User: The target is Fe(2+) transport protein A from Escherichia coli O157:H7.

Target sequence: MQYTPDTAWKITGFSREISPAYRQKLLSLGMLPGSSFNVVRVAPLGDPIHIETRRVSLVLRKKDLALLEVEAVSC

Starting nanobody, numbered sequentially along its chain: EVQLVESGGGLVKPGGSLRLSCAASGFTGKPDTMAWFRQAPGKEREFVSAIAGSSYTYYVDSVKGRFTISRDNAKNSLYLQMNSLRAEDTAVYYCAAVLYRRRKGLSDMYWGQGTLVTVSS

This is the structural model for those sequences.
Amino acid sequence: MQYTPDTAWKITGFSREISPAYRQKLLSLGMLPGSSFNVVRVAPLGDPIHIETRRVSLVLRKKDLALLEVEAVSC
Amino acid sequence: EVQLVESGGGLVKPGGSLRLSCAASGFTGKPDTMAWFRQAPGKEREFVSAIAGSSYTYYVDSVKGRFTISRDNAKNSLYLQMNSLRAEDTAVYYCAAVLYRRRKGLSDMYWGQGTLVTVSS
């Protein structure tokens, strides 16, 4: 996935490669299938990536964000 | 106004069963996902189970095989069948719903007030 600032994404699921512990952490933060997030900033080297929802702000490595299955949200 | 109301909590002995219900009202569309979370005294809220659509389910490992999530989309209701209850399942259980609002470009997450489940001898 190519994440760029000011784009929005809807979570459709999780990669089979995600560890159960990490999936549980994301689910506990409210990152459920059907929820969306905005990309706020991408660091100059392309990693990490700052995302936010209505309730939480997260800074994730590109490799961790790749564990989400997503679809782009149209404006 | 969106409301989620949990019911079915109570006191039960270890090995017992409870069925939680969550009635959803005030939605202008169907929630994409509904979920159960729980919060034990002195701990952070944790994910228990979610159902996306009508049949895609997710469970935390500690409840797999004991808890079954289901939903009735016609009634906008969510259920959690809890079997083989253990003391560590004691918590306030919260219903949650995720609604993606296309016009706003972001999803909203809605929470109920919780129902207490106590598992004790």

Reply: All structures and outcomes here are computed predictions, with no experimental check.

User: The binder's Tyr100, in CDR3, rests against target Ser36 and Val73. Does Tyr100Phe bring about stronger binding than the starting design has?

Reply: Yes, stronger binding is predicted, and this variant becomes the working design. Phe100 keeps both contacts and also reaches target Lys10. Without its hydroxyl, the ring may sit more comfortably beside the valine and the hydrocarbon stem of the lysine.

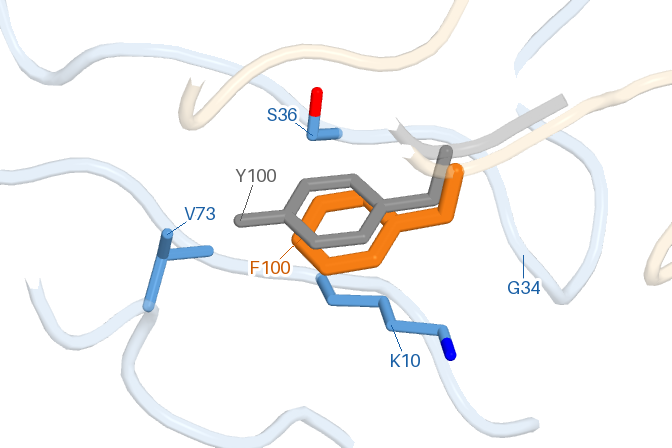
Tyr100Phe, with the old side chain in gray, the new one in orange, and target Lys10, Gly34, Ser36 and Val73 in blue. The close-ups each come from a single predicted structure, whose polar contacts are dashed; only those that persist from model to model count as bonds in the text.

User: Arg102, in the same loop, has no consistent partner on the target. Should I prioritize Arg102Trp when choosing which binders to make?

Reply: No, predicted binding falls, so Arg102 stays. The tryptophan leans against target Lys10, while binder Asp32 loses its salt bridge to that lysine and binder Tyr58 loses contact with target Phe14. The bulky ring may gain its contact at the expense of a more useful charge pair.

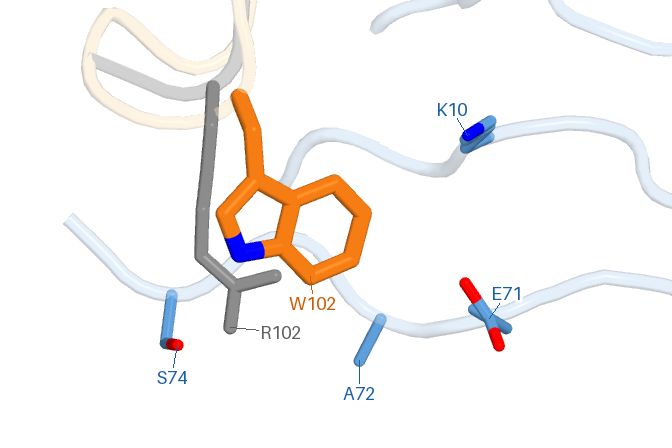
Arg102Trp with target Lys10, Glu71, Ala72 and Ser74.

User: Leu106 in CDR3 only grazes target Ser36, Asn38 and Arg54. Assess whether the Leu106Gly variant is likely to gain or lose affinity.

Reply: Likely neither: predicted affinity holds, and the working design is unchanged. Glycine retains just a faint contact with target Ser36, and contacts elsewhere are both gained and lost. The leucine side chain seems to contribute little.

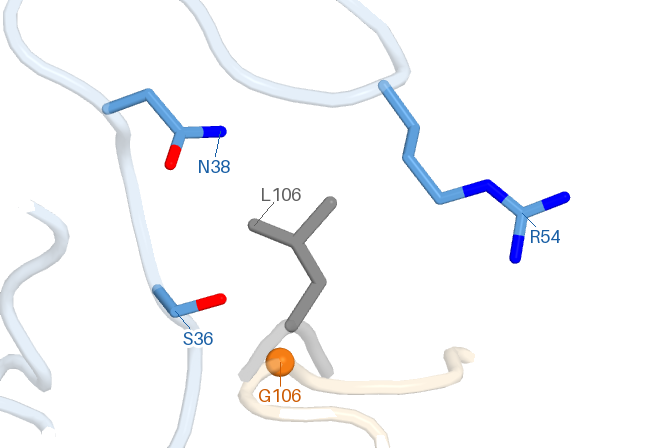
Leu106Gly with target Ser36, Asn38 and Arg54.

User: Any binding benefit from replacing that lightly engaged leucine with a ring, as in Leu106Tyr?

Reply: None. It is a predicted liability and is dropped. Tyr106 lies against target Thr53 and Arg54, but among other shifts, binder Phe37 loses target Leu32, and binder Phe47 loses its packing against target Gln24 and its backbone hydrogen bond to Ser28. Accommodating the ring may pull the framework out of position.

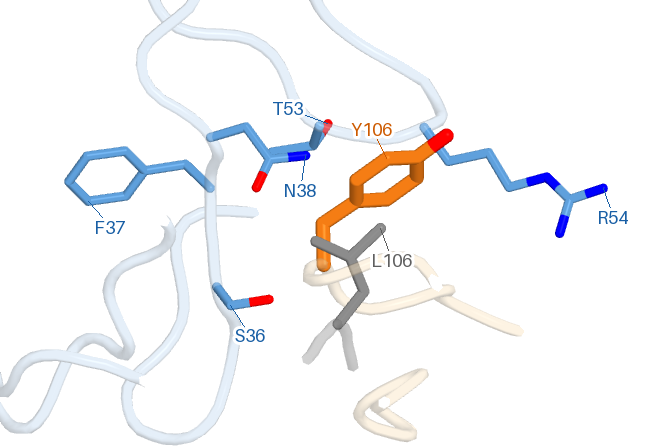
Leu106Tyr with target Ser36, Phe37, Asn38, Thr53 and Arg54.

User: Thr33 in CDR1 touches target Leu32 and hydrogen-bonds to the backbone of target Pro33. Does Thr33Met bind more strongly than the working design?

Reply: No, predicted binding is far weaker, and Thr33 is kept. The variant cannot be placed reliably on the target, so there are no new contacts to interpret. Methionine lacks the hydroxyl for that hydrogen bond and may also be too long for the space.

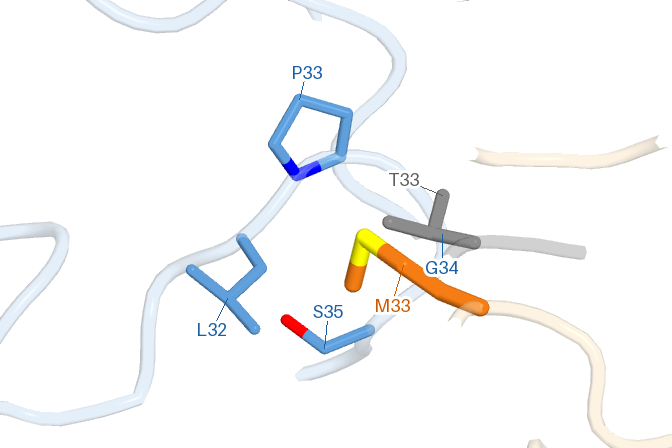
Thr33Met with target Leu32, Pro33, Gly34 and Ser35.

User: Tyr56 in CDR2 just brushes target Thr12. Should I prioritize Tyr56Thr?

Reply: Yes, predicted binding rises, and the mutation joins Tyr100Phe in the working design. Thr56 makes no lasting contact itself. Elsewhere, binder Ala52 meets target Pro33, binder Tyr58 reaches target Leu27, and binder Ser107 hydrogen-bonds to the backbone of target Gly34, though binder Val98 loses target Ser35. Removing a large, little-used ring may let its neighbours settle closer.

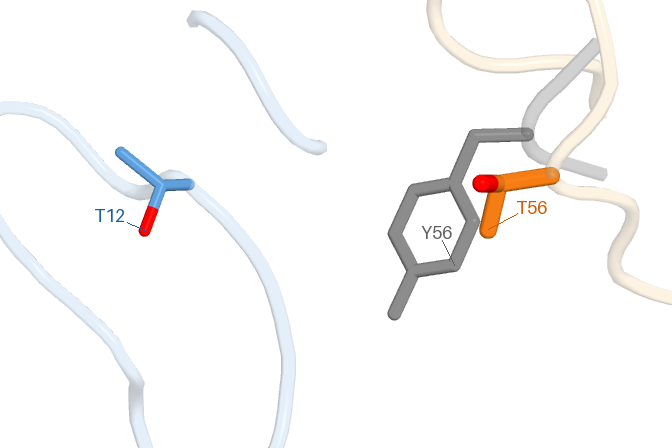
Tyr56Thr with target Thr12.

User: Back at binder Thr33, which contacts target Leu32 and the Pro33 backbone, is Thr33Ile likely to gain or lose affinity?

Reply: It is predicted to lose a great deal, so threonine stays. Again, no trustworthy bound arrangement emerges. Isoleucine is branched like threonine but has an ethyl group in place of the hydroxyl. Together with the methionine result, this suggests a need for the hydrogen bond, the small size or both.

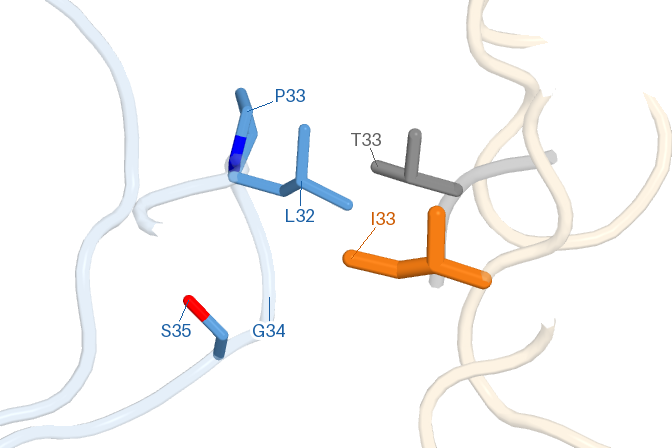
Thr33Ile with target Leu32, Pro33, Gly34 and Ser35.

User: Val98 in CDR3 sits against target Leu32 and Gly34. Any binding benefit from Val98Tyr?

Reply: None. It is a severe predicted liability, and valine is retained. Tyrosine touches target Leu32 and Ser35, while binder Asp32 loses target Gly34 and binder Phe47 loses its hold on target Gln24. Binder Arg45 also ends up near target Arg55, a like charge. The ring is probably too large here and displaces the surrounding interface.

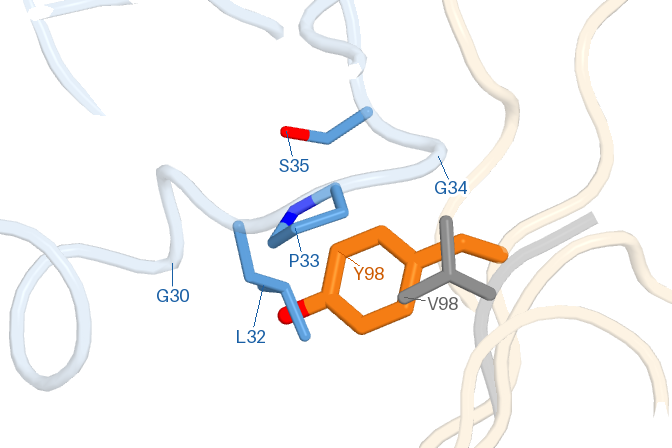
Val98Tyr with target Gly30, Leu32, Pro33, Gly34 and Ser35.

User: Asp108 in CDR3 forms a salt bridge with target Arg54. Does Asp108Trp strengthen binding?

Reply: No, modelled binding roughly matches the working design, which keeps Asp108. Tryptophan rests against the same arginine. Aromatic rings can associate favourably with arginine, so this contact may compensate for the lost salt bridge.

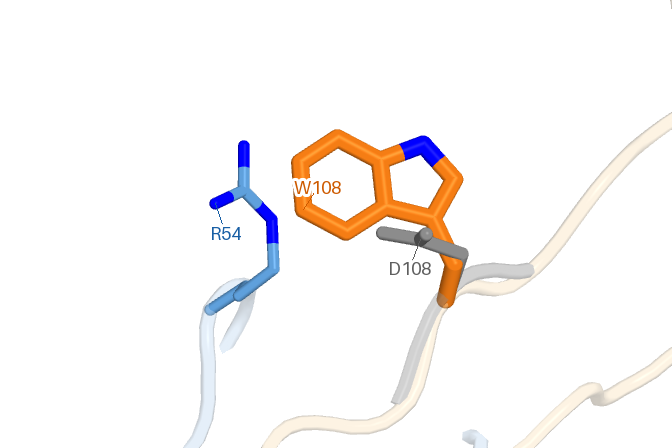
Asp108Trp with target Arg54.

User: Asp32 in CDR1 pairs with the charge of target Lys10 and touches Gly34. Should Asp32Glu be a priority?

Reply: There is no particular reason, as predicted binding is about the same, and Asp32 stays. Glutamate preserves both interactions and adds packing against target Lys10, with mixed changes elsewhere. Either acid appears able to reach the flexible lysine.

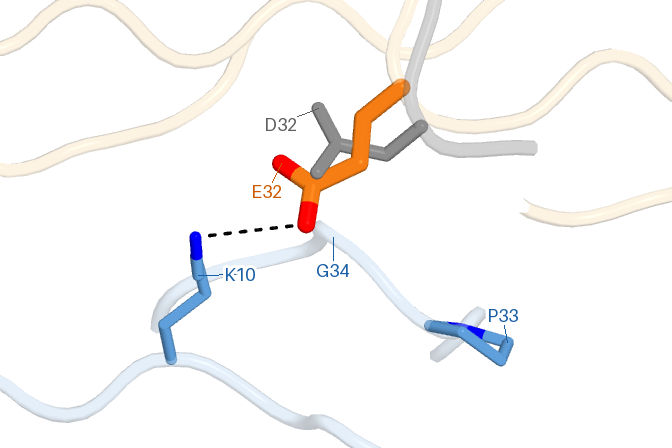
Asp32Glu with target Lys10, Pro33 and Gly34.

User: Binder Leu106 now makes only a glancing contact with target Ser36. Assess whether Leu106Glu is likely to gain or lose affinity.

Reply: A gain is predicted, and Leu106Glu enters the working design. Glutamate forms a salt bridge with target Arg54, which also pairs with binder Asp108. Binder Ser107 trades its hydrogen bond to the target Gly34 backbone for one to Ser36. Since glycine is neutral here and tyrosine unfavourable, the complementary charge is the likely cause.

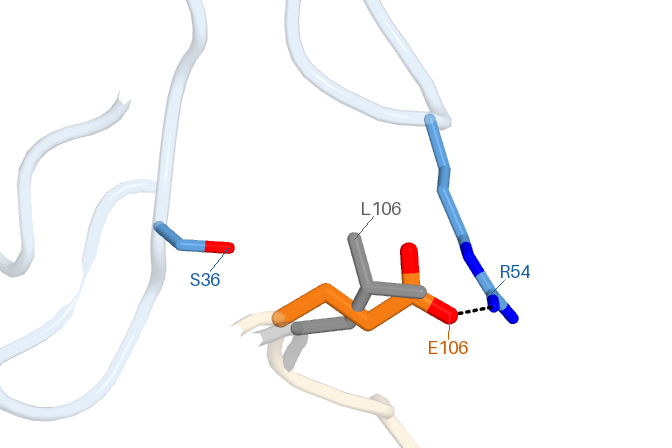
Leu106Glu with target Ser36 and Arg54.

User: Gly105 in CDR3 skims target Val73. Any binding benefit from Gly105Arg?

Reply: No benefit and no harm are predicted, so glycine remains. Arginine extends along target Val73 and Cys75, and the backbone of binder Ser107 gains a hydrogen bond to target Arg54. Contacts at the target's chain end may be too exposed or mobile to add much.

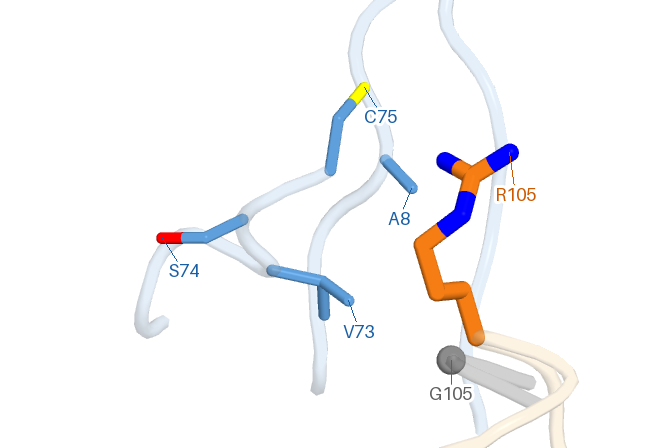
Gly105Arg with target Ala8, Val73, Ser74 and Cys75.

User: Binder Thr56 has no regular contact with the target. Does Thr56Ile bring about stronger binding?

Reply: No, predicted binding is level with the working design, and Thr56 is kept. Isoleucine does not engage the target either. This supports the idea that the earlier gain comes from removing tyrosine, with little owed to the threonine hydroxyl.

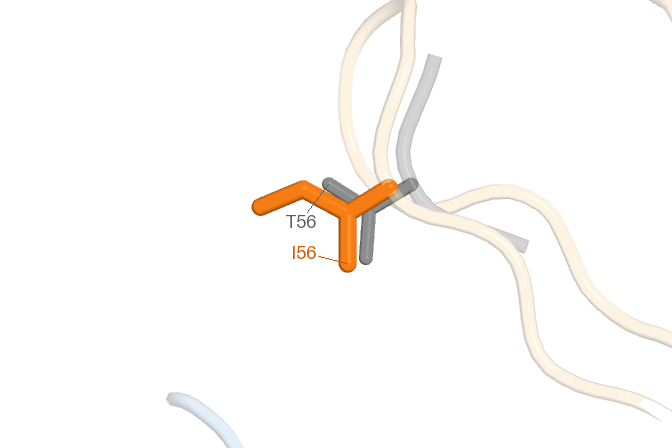
Thr56Ile, with no target residue near enough to be drawn.

User: Tyr58 in CDR2 lies against target Phe14 and Pro33. Should I prioritize Tyr58Lys?

Reply: No, predicted binding falls sharply, and tyrosine stays. Lysine gives up both contacts and puts a positive charge near target Arg23, while binder Ala52 loses target Pro33. Lost nonpolar packing and charge repulsion probably both contribute.

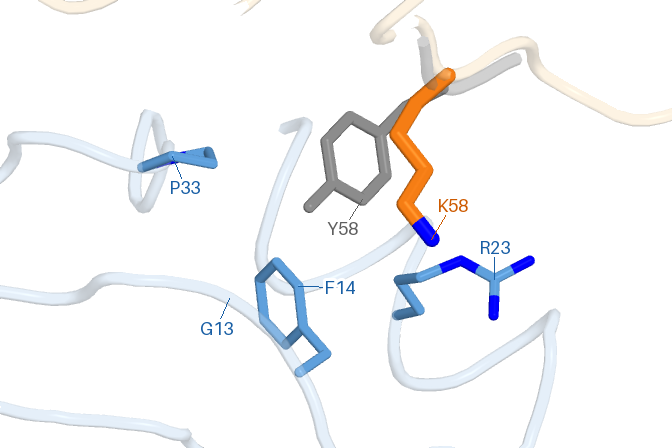
Tyr58Lys with target Gly13, Phe14, Arg23 and Pro33.

User: Binder Glu106 has its salt bridge to target Arg54. Is the Glu106Asp variant likely to gain or lose affinity?

Reply: Likely neither: affinity is expected to hold, and Glu106 is retained. Aspartate keeps the bridge, while binder Asp108 switches from target Arg54 to Arg55. Negative charge seems to matter more than side-chain length at position 106.

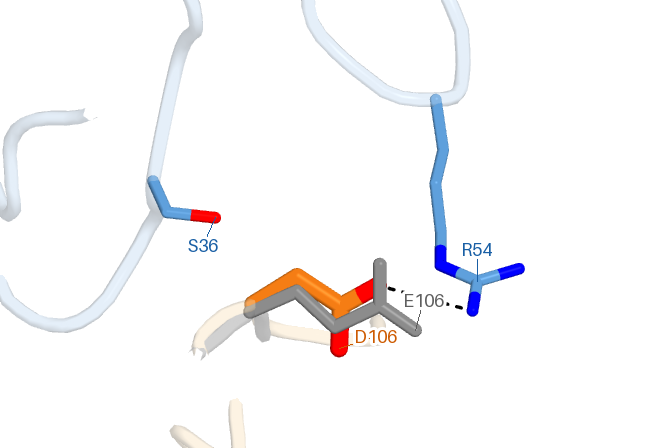
Glu106Asp with target Ser36 and Arg54.

User: Which design comes out best overall?

Reply: The one carrying Tyr56Thr, Tyr100Phe and Leu106Glu. It is predicted to bind far better than the starting nanobody, with moderate confidence in the modelled interface.

Final sequence: EVQLVESGGGLVKPGGSLRLSCAASGFTGKPDTMAWFRQAPGKEREFVSAIAGSSTTYYVDSVKGRFTISRDNAKNSLYLQMNSLRAEDTAVYYCAAVLFRRRKGESDMYWGQGTLVTVSS

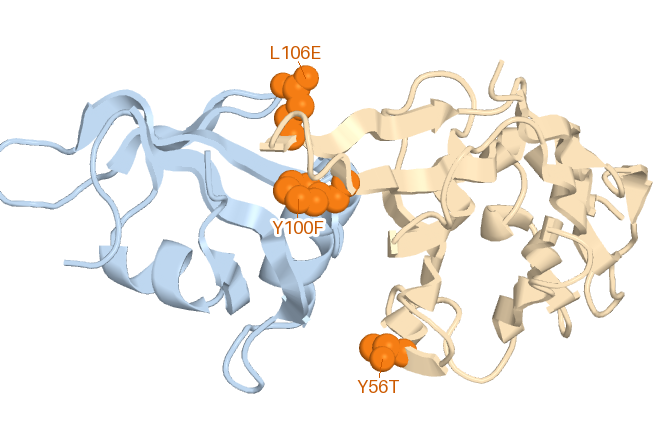
The final complex, with the target in pale blue, the binder in pale orange, and the side chains from Tyr56Thr, Tyr100Phe and Leu106Glu as orange spheres.

User: What does this target want from a binder?

Reply: The predictions favour a close fit around target Leu32 and Pro33. On the binder, that means a small hydrogen-bonding threonine at 33, a compact nonpolar valine at 98, and an aromatic tyrosine at 58 that also reaches target Phe14. Framework Phe37 and Phe47 cover target Leu32 and the adjoining helix, and binder Ser107 hydrogen-bonds with target Ser36, although no variant tests those positions.

Around this core, they favour acids facing the target's positive residues: Asp or Glu at binder 32 for Lys10, and at binder 106 for Arg54. Binder 108 accepts either aspartate or tryptophan beside that arginine. Phenylalanine is preferred to tyrosine at binder 100, and a smaller residue such as threonine or isoleucine suits binder 56.

They argue against larger nonpolar residues at binder 33, bulky rings at 98, 102 or 106, and lysine at 58, where it faces target Arg23.